# Nanobody design against the copper chaperone PCu(A)C

The target was the copper chaperone PCu(A)C from unclassified Ignavibacteria.

Target sequence: MFYFLSILFFFFQTNGKISVENQWIRNAGKGMNTAFFAEVKNNSSKTDTLYKVASPLARLVQVHETFEENGMMGMREAGKLEIKHDETLQLKPRSFHVMLIGLKKDLKEGQIGEVTLFFKHAGAIKVKAKVKNMIR

Starting nanobody, numbered sequentially along the chain: QVQLVESGGGLVQPGGSLRLSCAASGRSFSNYFINWVRQPPGKGLEWVSGIIIILNISTYADSVEGRFTIIRDNDKKMVYLQMTSLKTEDTAVYYCARTDILGSEFVYEGQGTQVTVSS

Modelled complex:
Amino acid sequence: MFYFLSILFFFFQTNGKISVENQWIRNAGKGMNTAFFAEVKNNSSKTDTLYKVASPLARLVQVHETFEENGMMGMREAGKLEIKHDETLQLKPRSFHVMLIGLKKDLKEGQIGEVTLFFKHAGAIKVKAKVKNMIR
Amino acid sequence: QVQLVESGGGLVQPGGSLRLSCAASGRSFSNYFINWVRQPPGKGLEWVSGIIIILNISTYADSVEGRFTIIRDNDKKMVYLQMTSLKTEDTAVYYCARTDILGSEFVYEGQGTQVTVSS
Repeated sequence: MFYFLSILFFFFQTNGKISVENQWIRNAGKGMNTAFFAEVKNNSSKTDTLYKVASPLARLVQVHETFEENGMMGMREAGKLEIKHDETLQLKPRSFHVMLIGLKKDLKEGQIGEVTLFFKHAGAIKVKAKVKNMIR
Repeated sequence: QVQLVESGGGLVQPGGSLRLSCAASGRSFSNYFINWVRQPPGKGLEWVSGIIIILNISTYADSVEGRFTIIRDNDKKMVYLQMTSLKTEDTAVYYCARTDILGSEFVYEGQGTQVTVSS
């Protein structure tokens, strides 16, 4: 005796999610540049891609990569960042981070800022981050 | 470590133009964010313009956007502030200041350069 089961294989595999944890923004004055830091974990069963970032806090918002070339430290806009199944992307100093370029207002310690991360599969994820002084 | 020295200030009439210079010395010039900040008479410091050297990305305060242009010259390790359509409100001591790659805090050690816009 055979029974026909619906083929739902693609679809229960999409139940995973992106989680964003330990997010914070360094305090800075109006017009200055600062950064958003976080840990971004892909809890889903397939690779996802961070392809865009946005925030109302700044004139320009980009993912940047810190790198070393010819013995000098540099920074460049990162391309799209893939995050594999169970992988955590570290957005931290001296690595990848979200730059907030040209702040529209002062960001003081204790305030809450909003950053949106755009993923190919998980979609847009709005996160709130506490503004902190520089971590020593 | 980079050290910054400002120059190019002077007396100018309203509507006039002036170009300030920021000379950088030391290594790793391109790793810094360079900013112009100013202190008007009897007031605190206010941010004017900034540039991310390595990306050539510049930003401006609303009060100067469209009138001031920040320009880099990597070969000479110079940043300029081209000021046009100057107003009496632009009268201030202008400082050029750096931040590290992470934009953590302003560092400026020059004496600044005086800009006076007066009839």

Every structure and binding outcome described here was computed, and none was measured.

## N to D at position 31 and F to L at position 106

In the starting nanobody, N31 lay against target M73 and hydrogen bonded to its backbone, while F106 touched target M32. Substituting D and L left predicted binding about the same, so the starting design remained the current lead. The variant could not be placed reliably on the target, leaving its new contacts unknown.

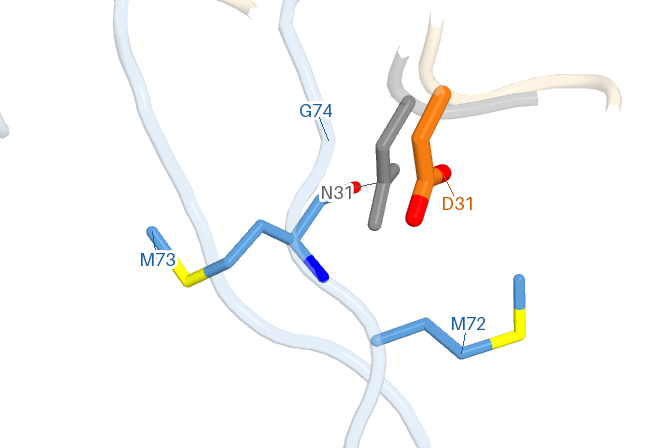
N to D at position 31 near target M72, M73 and G74, with the old side chain gray, the new one orange and target residues blue. In every panel, a dashed line is a polar contact in that particular model; the text follows the consensus of the predictions, so the two can differ.

## F to L at position 33, L to G at position 55 and F to M at position 106

These substitutions replaced the binder's F33, which touched target N33, M75 and M99; L55, which met target H64; and F106, beside target M32. Computed binding went down, and the variant was dropped. No dependable pose emerged. Loss of hydrophobic surface was a plausible cause, though no single substitution could be blamed.

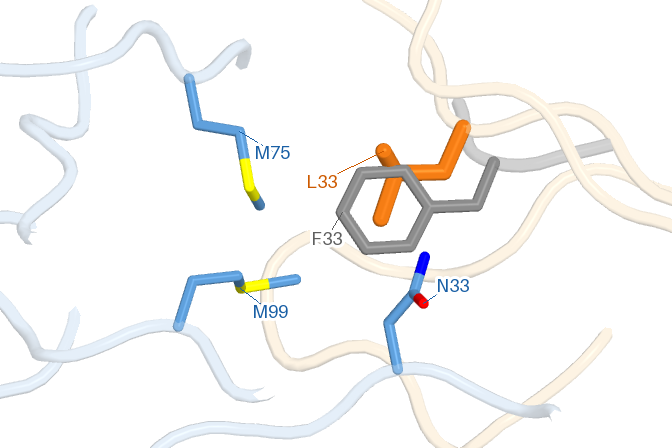
F to L at position 33, with target N33, M75 and M99.

## S to Q at position 30

Binder S30, which had no consistent contact with the target, became glutamine. Predicted affinity was essentially unchanged, and serine stayed. Q30 found no steady partner either, which probably explained the small effect. Elsewhere, binder W47 gained contact with target M32, and binder N31 lost its hydrogen bond to target M73.

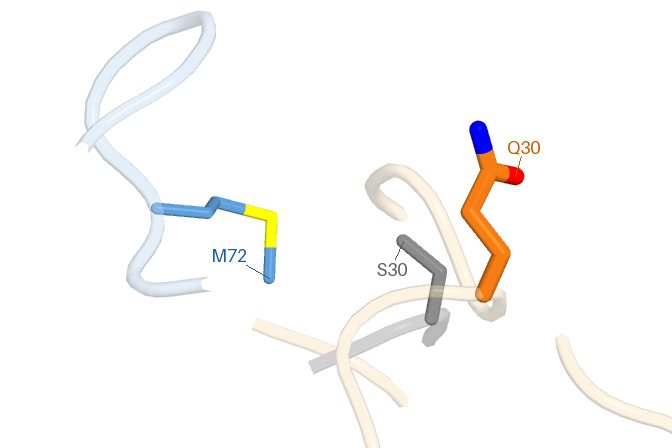
S to Q at position 30, with target M72.

## N to F at position 31 and S to V at position 104

Phenylalanine replaced binder N31, the partner of target M73, and valine replaced binder S104, which rested on target R26. The pair was predicted to improve binding and became the current lead.

F31 gave up the hydrogen bond and lay against target F67 and G74. V104 kept the contact with target R26, and binder W47 reached target M32. An aromatic ring probably suited the nonpolar surface around target F67, but its contribution was not separated from the valine's.

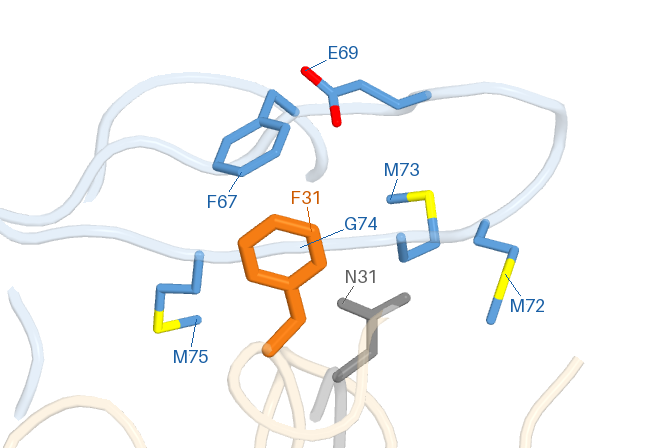
N to F at position 31, with target F67, E69, M72, M73, G74 and M75.

## S to G at position 28, S to R at position 30 and T to V at position 59

In the current lead, S28 grazed target M72, S30 had no steady partner, and T59 hydrogen bonded to the backbone of target G31. With G, R and V in their places, computed binding went up, and all three were carried forward.

G28 still only brushed target M72, but R30 formed a salt bridge with target E69, and V59 nestled against target R59, I101 and G102. The pose also shifted. Binder F31 added target E69 and M72, binder F33 traded target M75 and M99 for N33, and binder W47 left target M32. The charge pair and the nonpolar packing could each have helped.

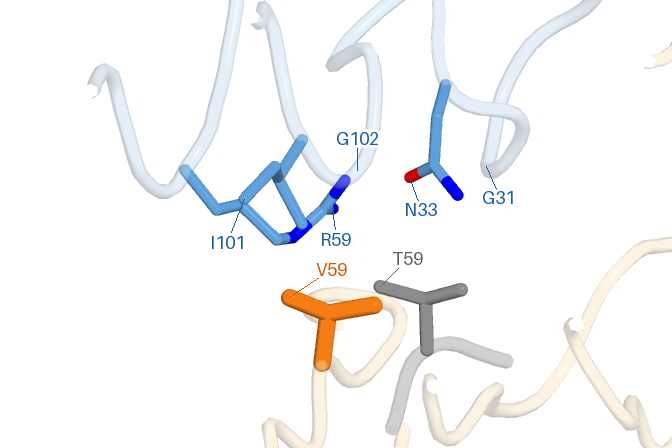
T to V at position 59, with target G31, N33, R59, I101 and G102.

## F to L at position 106

Binder F106, still against target M32, was changed to leucine alone. This variant was a far better predicted binder and became the current lead.

L106 touched the same methionine, so the contacts did not explain the size of the gain. A smaller aliphatic side chain may have fitted there more comfortably than a ring. The same substitution had brought no gain alongside D31 in the starting design, suggesting that its value depended on the rest of the sequence.

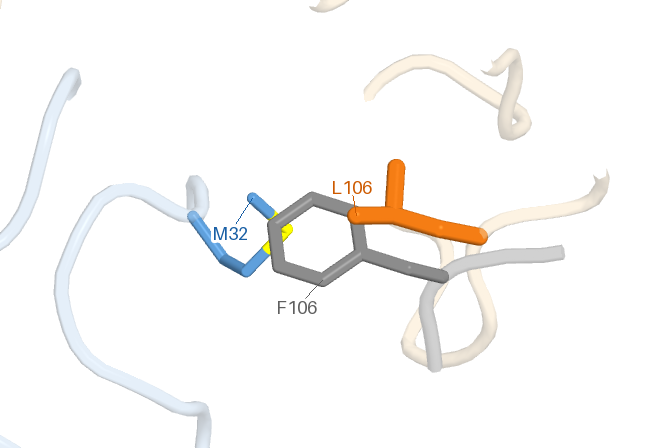
F to L at position 106, with target M32.

## G to W at position 103

Tryptophan replaced binder G103, which made only glancing contact with target R26. The substitution was expected to reduce affinity sharply and was discarded.

W103 reached target N33, M75 and M99, but binder I101 lost its backbone hydrogen bond to target N33, and binder L102 lost target N33 and T34. The large ring apparently displaced its own neighbors, and the loop may also have needed glycine's flexibility. New contacts had to be weighed against those they disrupted.

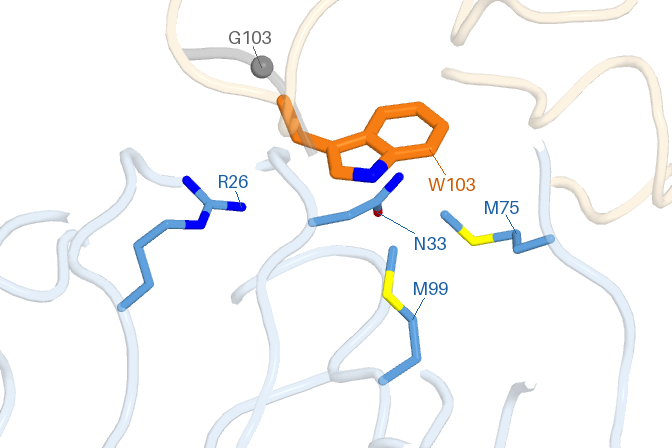
G to W at position 103, with target R26, N33, M75 and M99.

## F to D at position 31, V to T at position 59 and I to V at position 101

Before these substitutions, binder F31 touched target F67, E69, M72 and G74, and binder V59 touched target R59, I101 and G102. The binder's own I101 lay on target M75 and hydrogen bonded through its backbone to target N33.

Computed binding fell steeply, and the current lead was kept. The variant had no reliable pose. Each substitution removed nonpolar surface, and aspartate might have been repelled by target E69, but these effects could not be separated.

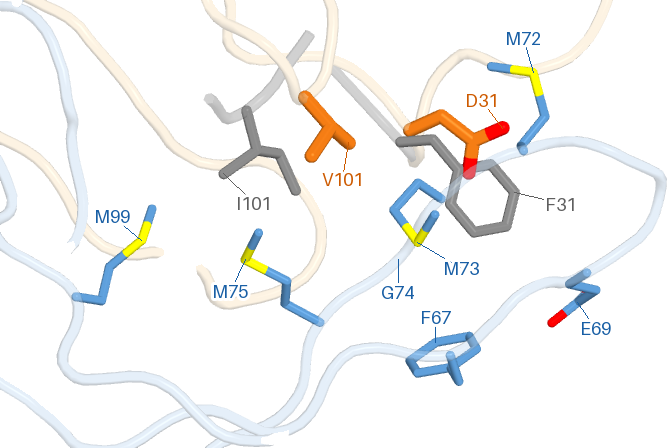
F to D at position 31 and I to V at position 101, overlaid on the earlier pose, with target F67, E69, M72, M73, G74, M75 and M99.

## L to Y at position 55

Binder L55, by then resting against target R76, became tyrosine. The result was a much poorer predicted binder and was set aside. Its placement was uncertain, so the cause could only be guessed: the longer, rigid ring may not have fitted where leucine did.

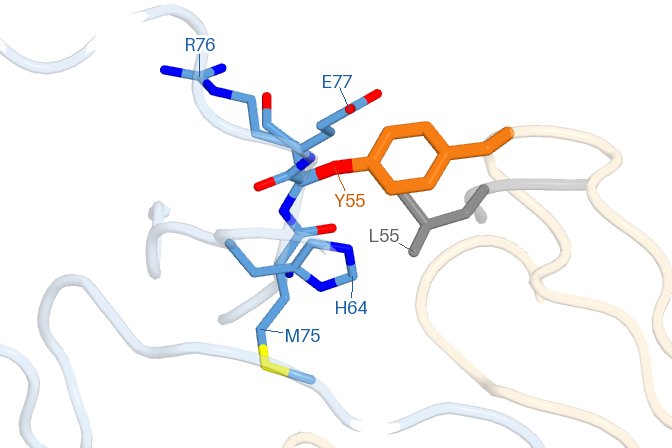
L to Y at position 55, with target H64, M75, R76 and E77.

## F to Y at position 33

Binder F33 touched target M32 and N33, and changing it to tyrosine added a hydroxyl. This was expected to enhance affinity, and the variant became the current lead.

Y33 preserved the ring's contacts and added a hydrogen bond to the backbone of target G31. The likely benefit was a polar interaction gained without sacrificing packing.

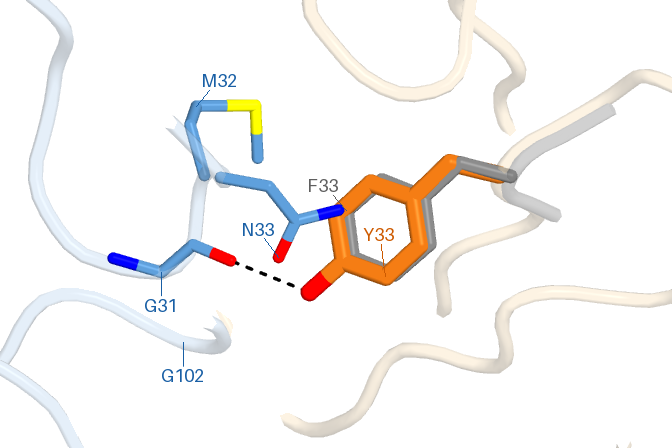
F to Y at position 33, with target G31, M32, N33 and G102.

## Y to W at position 33 and V to S at position 104

Tryptophan replaced binder Y33, the partner of target G31, M32 and N33, while binder V104, then on target A28, reverted to serine. Together they were predicted to impair binding severely, and neither was kept.

W33 retained only target N33, and S104 merely skimmed target N27, A28, M32 and N33. The binder's I57, V59 and L102 also lost contact with target I101, G102 and N33, respectively. The missing hydrogen bond, the bulkier ring and looser packing at position 104 could all have contributed.

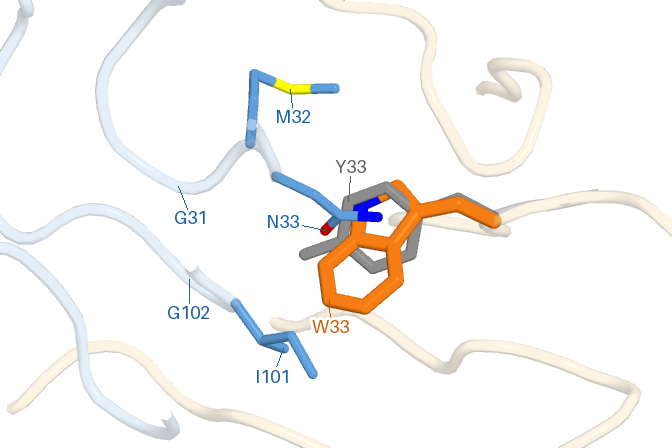
Y to W at position 33, with target G31, M32, N33, I101 and G102.

## T to V at position 99

Binder T99, in marginal contact with target M32, became valine, exchanging a hydroxyl for a methyl group. Computed binding went down, so threonine stayed.

V99 was just as peripheral. Although binder L55 gained target M75, binder I101 lost its hydrogen bond to target N33, and binder L102 lost target N33 and T34. Threonine may therefore have helped indirectly, by holding the following loop in shape.

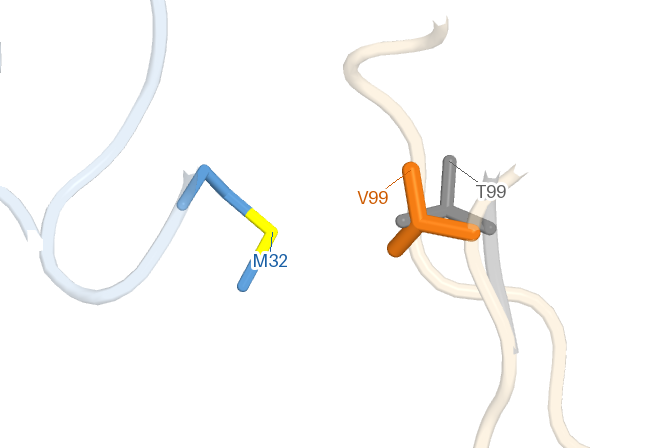
T to V at position 99, with target M32.

## I to L at position 54

Binder I54, which lay against target F67, was replaced by its isomer leucine. Predicted binding held about level, and the current lead was retained. L54 touched target G74 and M75 as well as F67, so a wider footprint did not by itself make a better design.

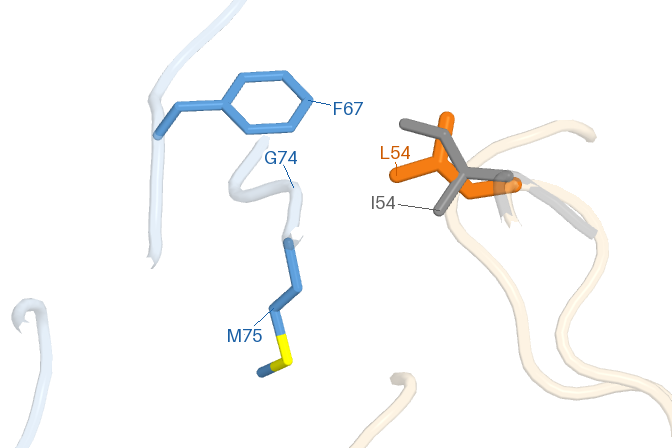
I to L at position 54, with target F67, G74 and M75.

## L to Y at position 106

Tyrosine took the place of binder L106, beside target M32. The variant was a poorer predicted binder, and leucine remained. Y106 still touched that methionine, so the contacts offered no explanation. Taken with the earlier phenylalanine comparison, the result suggested that this site accommodated leucine better than an aromatic ring.

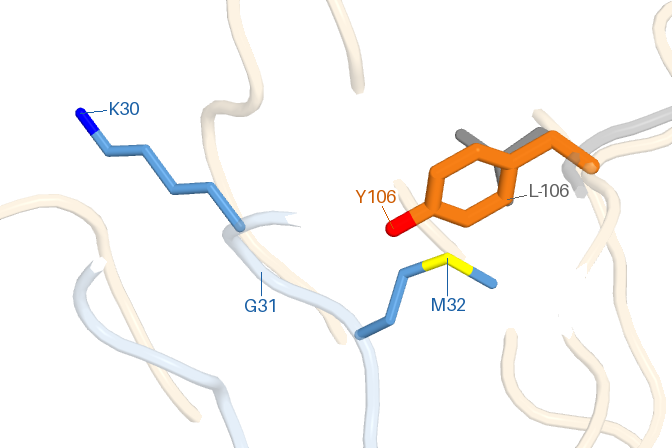
L to Y at position 106, with target K30, G31 and M32.

## I to Y at position 57

Binder I57, seated against target L60 and I101, became tyrosine. Computed binding dropped sharply, and the substitution was rejected. No trustworthy pose was obtained, but a large ring with a polar tip may have been a poor match for this aliphatic patch.

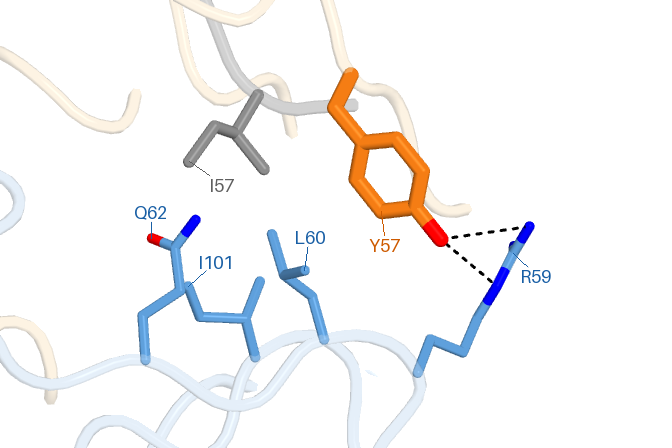
I to Y at position 57, with target R59, L60, Q62 and I101.

## I to P at position 52 and I to R at position 54

Proline replaced binder I52, which touched target I101, and arginine replaced binder I54, which touched target F67. The pair was expected to reduce affinity greatly and was not adopted. The binding geometry was unresolved. Proline could have distorted the backbone, and arginine could have brought charge onto a nonpolar surface, but neither was tested alone.

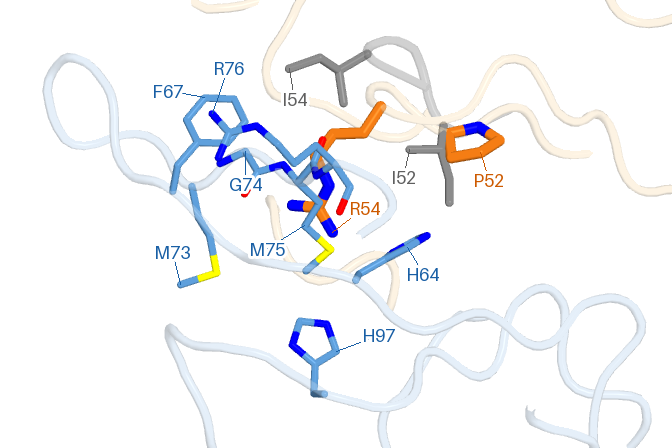
I to R at position 54 and I to P at position 52, overlaid on the earlier pose, with target H64, F67, M73, G74, M75, R76 and H97.

## The final design and what the target favored

The best design overall was the variant that introduced Y33, a far better predicted binder than the starting nanobody. It carried the substituted residues G28, R30, F31, Y33, V59, V104 and L106, and its interface was modelled with confidence.

Final sequence: QVQLVESGGGLVQPGGSLRLSCAASGRGFRFYYINWVRQPPGKGLEWVSGIIIILNISVYADSVEGRFTIIRDNDKKMVYLQMTSLKTEDTAVYYCARTDILGVELVYEGQGTQVTVSS

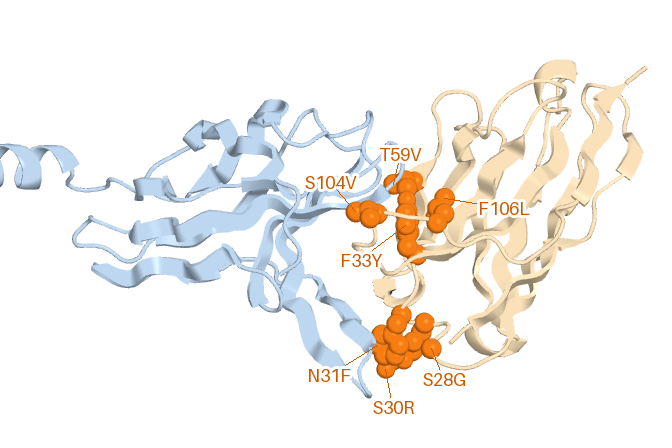
The whole final complex, with the target pale blue, the binder pale orange and side chains that differ from the start as orange spheres.

The predictions favored a largely hydrophobic interface. Binder F31 and I54 covered the target surface formed by F67 and M72 to G74, with leucine about equally acceptable at position 54. The binder's branched aliphatic I52, I57 and V59 gathered around target I101. Binder I101 and L102 met target M75, while V104 and L106 supplied compact nonpolar side chains for target A28 and M32.

Polar groups complemented this packing where they had specific partners. Binder R30 and D62 formed salt bridges with target E69 and R59, and Y33 hydrogen bonded to the backbone of target G31. Backbone hydrogen bonds linked binder Y60, I101 and L102 to target R59, N33 and R26, respectively.

The clearest predicted preferences, isolated by single substitutions, were for leucine at binder position 106 and tyrosine at 33. The predictions also favored keeping T99 and G103, although both hardly touched the target, and avoiding tyrosine at 55, 57 and 106, valine at 99 and tryptophan at 103. Less conclusively, because the substitutions came in groups, they argued against leucine or tryptophan at 33, proline at 52, and charged or polar replacements for the hydrophobic residues at 31, 54, 59 and 104.